Biochemist: The target is a monooxygenase from Mycobacteriaceae, possibly just one domain of it: MSEPIVFINVFELAADKVDAFLAGWRKRAEFMAAQPGFVSFRIHRAVVPGARFQLVNVATWESIEALTTATGDDRFQAMIRDAAAEFDAIAYPAVYEVALEV

The starting binder is this nanobody, numbered sequentially along its chain: QVQLVESGGGSAQPGGSLRLSCAVSGSRLFISSVGWFRQAPGKQRELVARIKGAGGETNYADSVKGRFTISRDNGWNTVYLQSNSLKPEDSAVYYCNVKKLDLPSGEDIDYWGQGTQVTVSS

Co-folded model of the target and the binder:
């Protein structure tokens, strides 16, 4: 029985590029939402001025296999390469499981 | 962080076969391709076979077309190279390669195994 997993991607980018980055993010998010095993996502904007990490995406997937397949898709990777080149954004992705919930 | 461990190398007679395996461990997120390269003494490392992305397009060096077949399992745990009709020219150290999209830079990063020797007698 596969357990849901949480994918968190933390973005370092210039604060004045956040709005444009988010506009481009919508298309990538729509692609991922159509993939098998996708559950949900929410991208969060920093509220503290001068934050190093301006955006954090938190996504839930049905399994690590589903996430692995989606992240290996050529179309998705092309979108990521385009965004990295345009925004000089640095992403720090990792996979988690729920350790504690209240 | 991907670790690659090759196996299945060894000696073969001309016309023989070997099946190379590569165990892939660590994060398999964002793999853009997996493949096999080889390097004979005094020569540059050269591509043998590659599988691109989740779509699975394969590419082969002209020197191995029709004789070698690359494959992988669905979970990207193992990459295989079925090497048939071996020739002395196929003697080399064979390296497993995984290429991942590096999110910090937006560029591909190559990961390599330590290699496995294939020796085809002349």
């Amino acid at each position: 029985m596969s357990e849901p997993i949480v994918f968190i991607n933390v973005f370092e980018l210039a604060a004045d590029k956040v709005d444009a980055f988010l506009a481009g993010w919508r298309k990538r998010a729509e692609f991922m939402a159509a993939q098998p095993g996708f559950v949900s996502f929410r991208i969060h904007r920093a509220v503290v001025p001068g934050a190093r990490f301006q955006l954090v995406n938190v996504a839930t997937w049905e399994s690590i296999e589903a996430l692995t397949t989606a992240t290996g898709d050529d179309r998705f990777q092309a979108m990521i390469r385009d965004a990295a080149a345009e925004f000089d954004a640095i992403a720090y992705p990792a996979v988690y499981e729920v350790a504690l919930e209240v | 962080q991907v670790q690659l461990v090759e196996s299945g190398g060894g000696s073969a007679q001309p016309g023989g076969s070997l099946r190379l395996s590569c165990a892939v461990s660590g994060s398999r997120l964002f793999i853009s391709s997996v493949g096999w390269f080889r390097q004979a003494p005094g020569k540059q490392r050269e591509l043998v076979a590659r599988i691109k992305g989740a779509g699975g397009e394969t590419n082969y060096a002209d020197s191995v077309k029709g004789r070698f077949t690359i494959s992988r399992d669905n979970g990207w745990n193992t990459v295989y190279l079925q090497s048939n009709s071996l020739k002395p020219e196929d003697s080399a150290v064979y390296y497993c390669n995984v290429k991942k999209l590096d999110l910090p830079s937006g560029e591909d990063i190559d990961y390599w195994g330590q290699g496995t020797q294939v020796t085809v007698s002349s």

Structural biologist: Every structure and outcome here is computed rather than measured in an assay.

Biochemist: Which way does binding move with S32A in the nanobody?

Structural biologist: Sharply downward, by prediction. S32, in CDR1, only grazes the target's Q77 and R81, yet with alanine the nanobody has no reliable placement. Such light contacts don't explain the loss; the hydroxyl may help shape the loop.

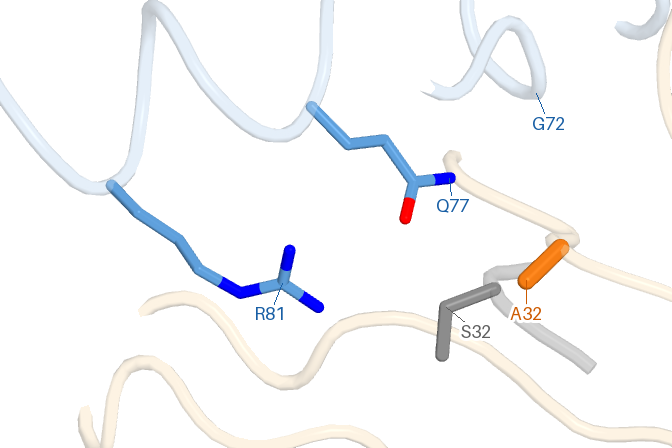
S32A near target G72, Q77 and R81, with the old side chain gray, the new one orange and target residues blue. Dashes in these pictures mark polar contacts in a single prediction; the description keeps to bonds found in a majority of the models.

Biochemist: What does F30Q do to affinity?

Structural biologist: It greatly reduces predicted affinity. F30, also in CDR1, rests against target F7, T71, I80 and P93, while its backbone hydrogen-bonds to T71 and Q77. With glutamine, no convincing complex emerges. A polar amide is probably a poor replacement for a ring on this largely hydrophobic patch.

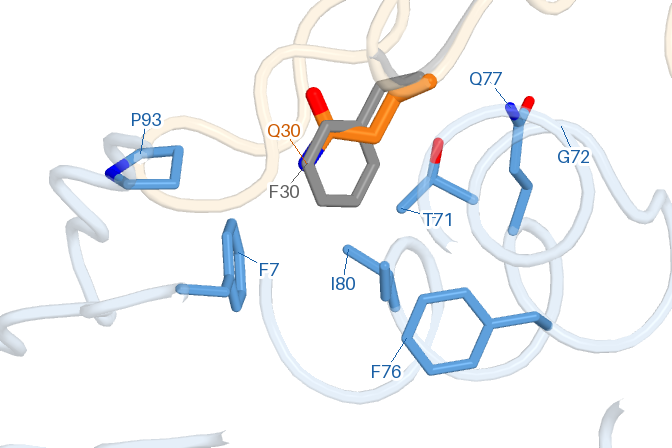
F30Q, overlaid on the earlier pose, with target F7, T71, I80 and P93.

Biochemist: Should P104R be avoided?

Structural biologist: No, it boosts predicted binding and is carried forward. This CDR3 proline lies against target I90, whereas arginine reaches lightly across A84, A89, I90 and Y92. The nanobody's A54 also gains contact with target T69. Longer reach or a freer backbone might help, but no new salt bridge accounts for the gain.

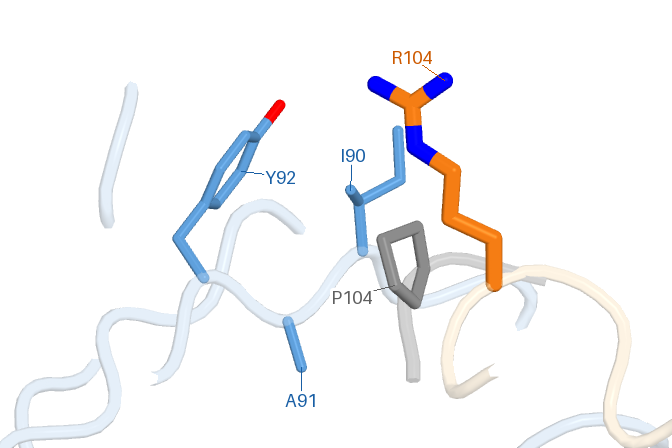
P104R beside target I90, A91 and Y92.

Biochemist: How does binding shift, if at all, when L101Y/E107D is added to that?

Structural biologist: It shifts far downward in the prediction. Both sit in CDR3. L101 nestles against target Q77, I80 and R81, and tyrosine keeps only the latter two. E107 brushes R81, but the shorter aspartate makes no lasting contact, and the nanobody's G106 loses its backbone hydrogen bond to R81. The fit along this helix seems disturbed, though either substitution could be responsible.

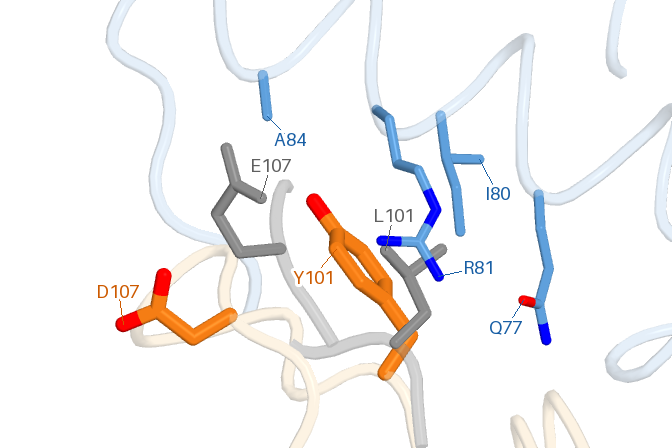
L101Y/E107D with target Q77, I80, R81 and A84.

Biochemist: In which direction does F30L take binding?

Structural biologist: Predicted binding deteriorates badly. Phenylalanine covers target F7, T71 and I80, while the leucine variant finds no dependable pose. Leucine is hydrophobic too, so I infer that the ring's size and flat shape matter as well.

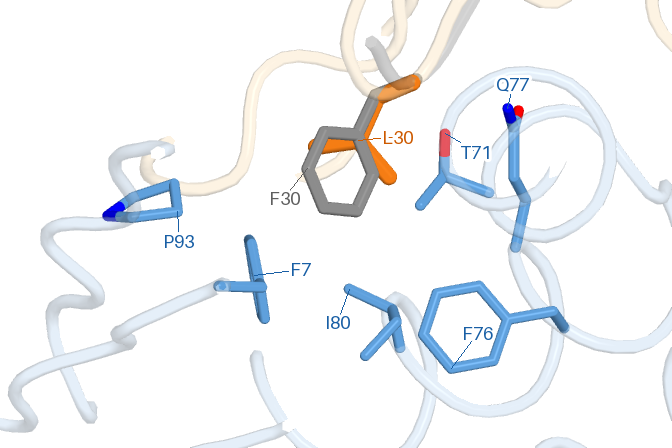
F30L among target F7, T71, Q77 and I80.

Biochemist: What is the effect of R28Y/S32Y on affinity?

Structural biologist: Expected affinity falls steeply. In CDR1, R28 just skims target T68, and S32 skims D74, Q77 and R81. With both tyrosines, the nanobody cannot be placed with confidence. Two bulky rings may crowd the loop, but their effects can't be separated.

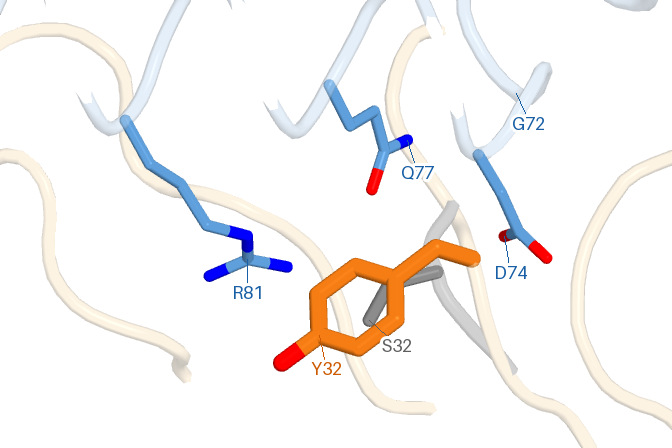
S32Y, overlaid on the earlier pose, with target G72, D74, Q77 and R81.

Biochemist: Is I31L one to avoid?

Structural biologist: Yes, predicted binding drops heavily. I31 in CDR1 hydrogen-bonds to target Q77 through its backbone, and the leucine variant has no trustworthy pose. Leucine has the same backbone atoms, so that contact doesn't explain it. Isoleucine's branching close to the main chain may favor a useful loop conformation.

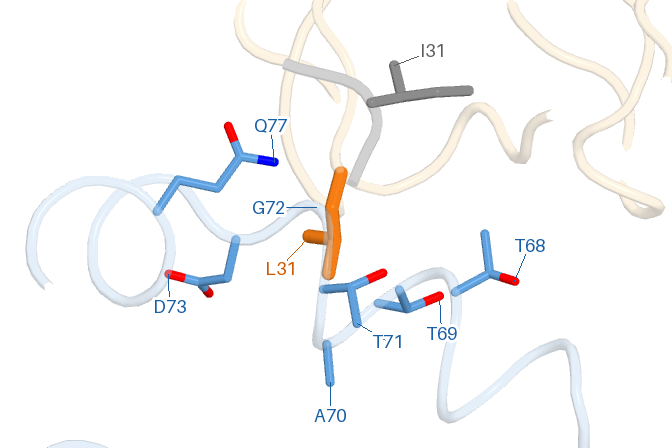
I31L, overlaid on the earlier pose, near target T68, T71, G72 and Q77.

Biochemist: Does binding shift with A54L?

Structural biologist: It shifts well downward in the model. A54, in CDR2, sits against target T69 and shares a backbone-to-backbone hydrogen bond with G72. Leucine gives up both and leans on D73 instead. It may be too large for such a close approach.

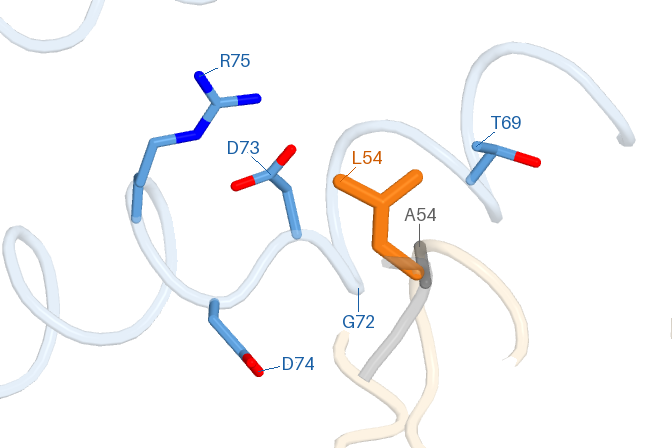
A54L beside target T69, G72 and D73.

Biochemist: Which way does binding go with G53V?

Structural biologist: Predicted binding improves, making this the best design so far. The CDR2 glycine hardly reaches target G72, while valine packs against T68, plausibly supplying nonpolar contact that glycine cannot. The nanobody's F30 regains target P93, and its A54 moves from target T69 to D73. The design improves despite losing the backbone hydrogen bonds from its A54 to target G72 and its I31 to target Q77, so neither appears essential.

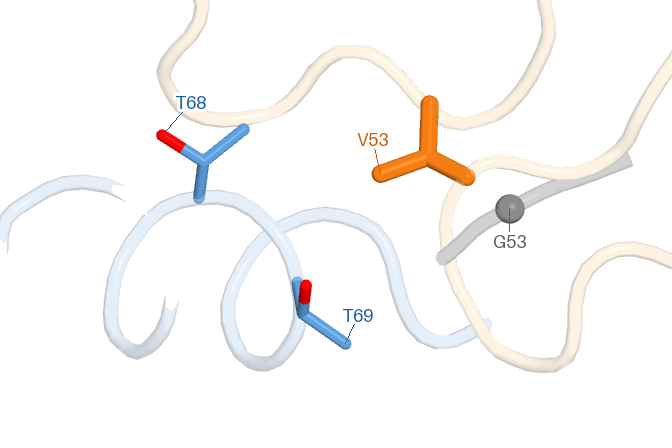
G53V, with the old binder overlaid on the new pose, near target T68 and T69.

Biochemist: What does S32N/V53G do to affinity?

Structural biologist: It lowers predicted affinity considerably. Where serine only skirts target G72, D74 and Q77, asparagine presses against Q77 and hydrogen-bonds to it. Returning to glycine removes valine's contact with target T68, although the nanobody's framework W76 now meets T68 and its A54 bonds to target G72 again. Losing valine probably contributes, but asparagine's share is unknown. Added hydrogen bonds don't guarantee a better design.

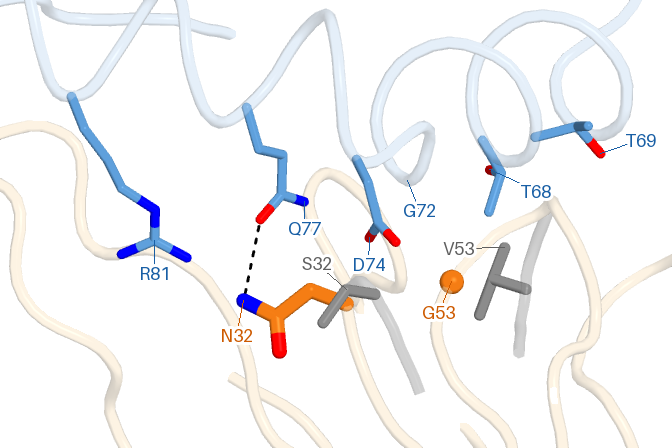
S32N/V53G with target T68, G72, D74 and Q77.

Biochemist: Should I steer clear of I31L/L101H?

Structural biologist: Yes, computed binding drops. Leucine at 31 brushes target G72 and Q77 just as isoleucine does. Histidine at 101 keeps leucine's contacts with target Q77, I80 and R81 and adds a hydrogen bond to R81, while the nanobody's L29 gains target P93. These contacts don't account for the decline. I31L was harmful alone earlier, so histidine can't be judged from this pair.

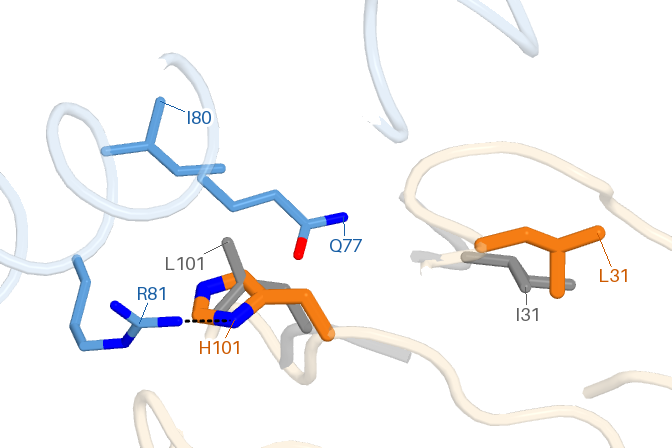
I31L/L101H with target Q77, I80 and R81.

Biochemist: How does binding respond to F30A/S32Y?

Structural biologist: It shifts downward in the prediction. Alanine preserves the backbone hydrogen bonds to target T71 and Q77 but loses the ring's packing on F7, T71, I80 and P93. Tyrosine lies against target G72 and Q77, which serine only grazes. Elsewhere, the nanobody's I31 meets target T68, its L103 meets target F76, and its R104 hydrogen-bonds to the backbone of target A91. These gains may partly offset the missing ring, though neither substitution is isolated.

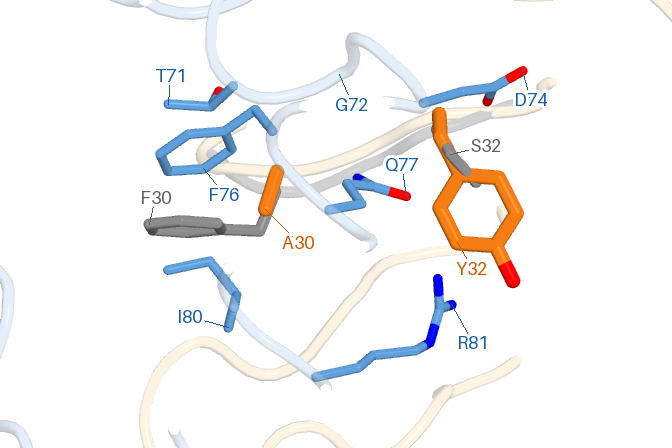
F30A/S32Y with target T71, G72, Q77 and I80.

Biochemist: What direction does binding take with L29Y?

Structural biologist: Modelled binding deteriorates markedly. L29, in CDR1, fits against target F7, L67 and V95. Tyrosine keeps those, adds P93 and hydrogen-bonds to its backbone. However, the nanobody's F30 trades target P93 for F76, and its L103 loses target I80. The larger ring seems to make its contacts at its neighbors' expense.

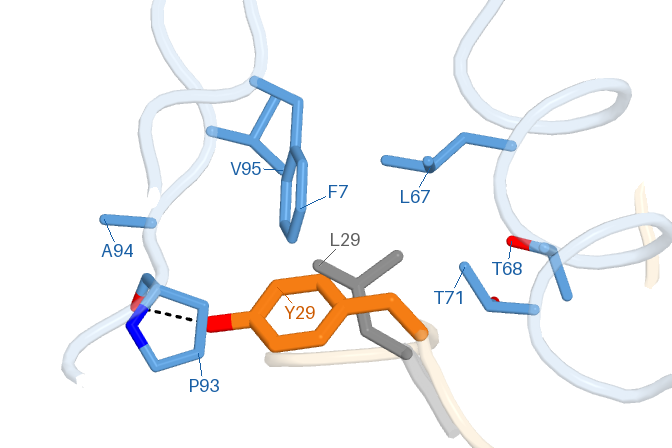
L29Y among target F7, L67, P93 and V95.

Biochemist: And what does R28T/I109Y do to affinity?

Structural biologist: It raises predicted affinity, and both substitutions stay in the best design so far. Arginine makes only glancing contact with target T68, whereas the compact threonine both packs against it and hydrogen-bonds to it. The nanobody's W76 also settles against target T68. Position 109, in CDR3, has no persistent target contact with either residue. Threonine offers the more visible explanation, but an indirect contribution from tyrosine remains possible.

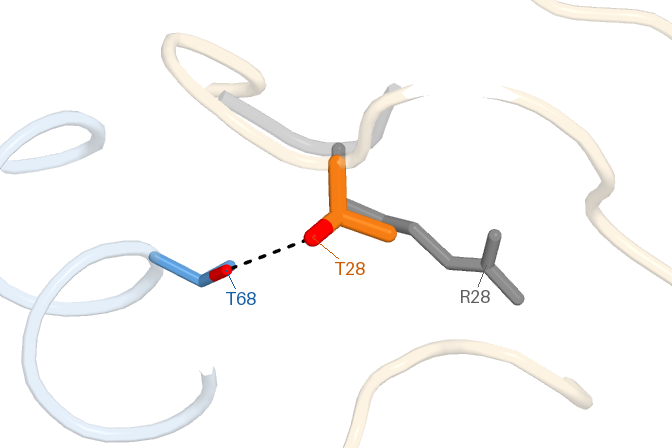
R28T beside target T68.

Biochemist: Should T28Y/R104P be avoided?

Structural biologist: Yes, expected binding drops a long way. Tyrosine exchanges threonine's hydrogen bond and snug fit at target T68 for a faint touch. Arginine by now lies against target I90 and Y92, and proline keeps only I90. The nanobody's L29 gains target P93, but its F30 loses target F7 and its L103 loses target A91. Both positions give up contacts, so both may contribute.

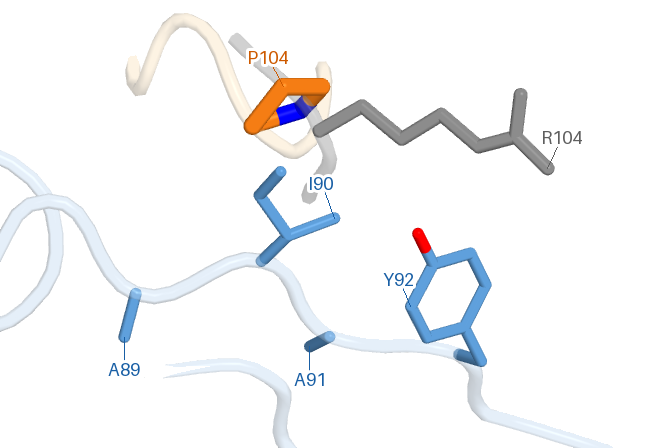
R104P beside target I90, A91 and Y92.

Biochemist: Does binding shift with A54L now that valine sits next door?

Structural biologist: It shifts far downward, by prediction. Alanine rests on target D73, and with leucine there is no credible pose. Two setbacks with different neighbors suggest there is little room here.

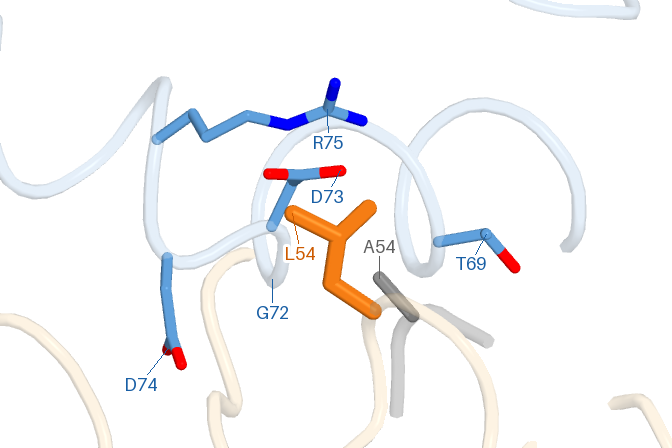
A54L, overlaid on the earlier pose, near target G72, D73 and D74.

Biochemist: Which way does F30I move binding?

Structural biologist: Strongly downward in the model. Isoleucine retains packing and a backbone hydrogen bond at target T71, but loses F7, P93 and the bond to Q77. The nanobody's L29 picks up target P93, while its T28 no longer packs against target T68. Like leucine, it seems unable to span the patch as the ring does.

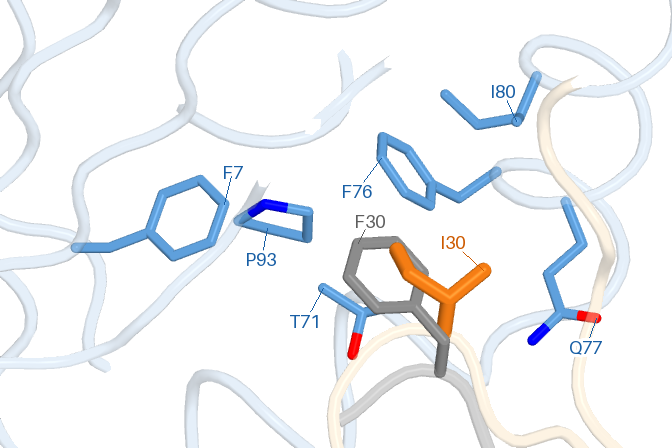
F30I among target F7, T71, Q77 and P93.

Biochemist: Which design is best overall?

Structural biologist: The one carrying R28T/G53V/P104R/I109Y, with a confidently modelled interface and far better predicted binding than the start: QVQLVESGGGSAQPGGSLRLSCAVSGSTLFISSVGWFRQAPGKQRELVARIKVAGGETNYADSVKGRFTISRDNGWNTVYLQSNSLKPEDSAVYYCNVKKLDLRSGEDYDYWGQGTQVTVSS

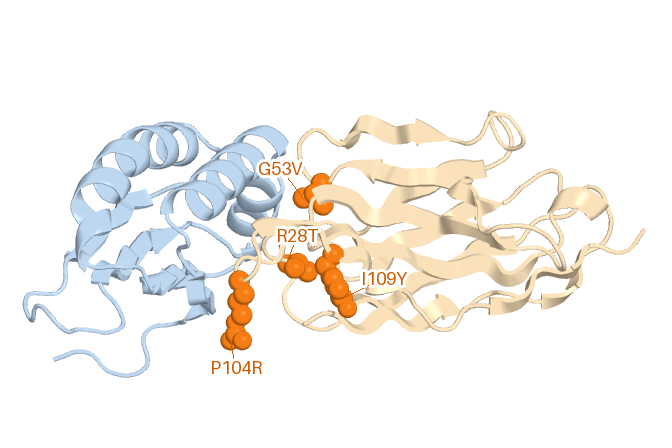
The whole final complex, with the target pale blue, the binder pale orange and side chains that differ from the start as orange spheres.

Biochemist: So what does this target want from a binder?

Structural biologist: The predictions favor a hydrophobic core in CDR1: L29 against target F7, L67 and V95, and the F30 ring against target F7, T71 and P93, with its backbone bonded to T71 and Q77. Around target T68, they favor the binder's small, polar T28, compact, nonpolar V53 and aromatic W76. The binder's A54 does better small, beside target D73.

In CDR3, they favor leucine at 101 along target Q77, I80 and R81, leucine at 103 on target A91 and P93, and a long arginine at 104 over target I90 and Y92. Salt bridges join binder D108 to target R81 and binder K52 to target D74, although L103, W76 and these two charged binder residues were never varied.

The predictions argue against replacing the binder's F30, putting tyrosine at 29 or leucine at 54, or altering I31 and S32 despite their light contacts. Every design introducing tyrosine at 28, 32 or 101 also fared worse, though always with a second substitution. An extra contact is worth little if it displaces the packing around it.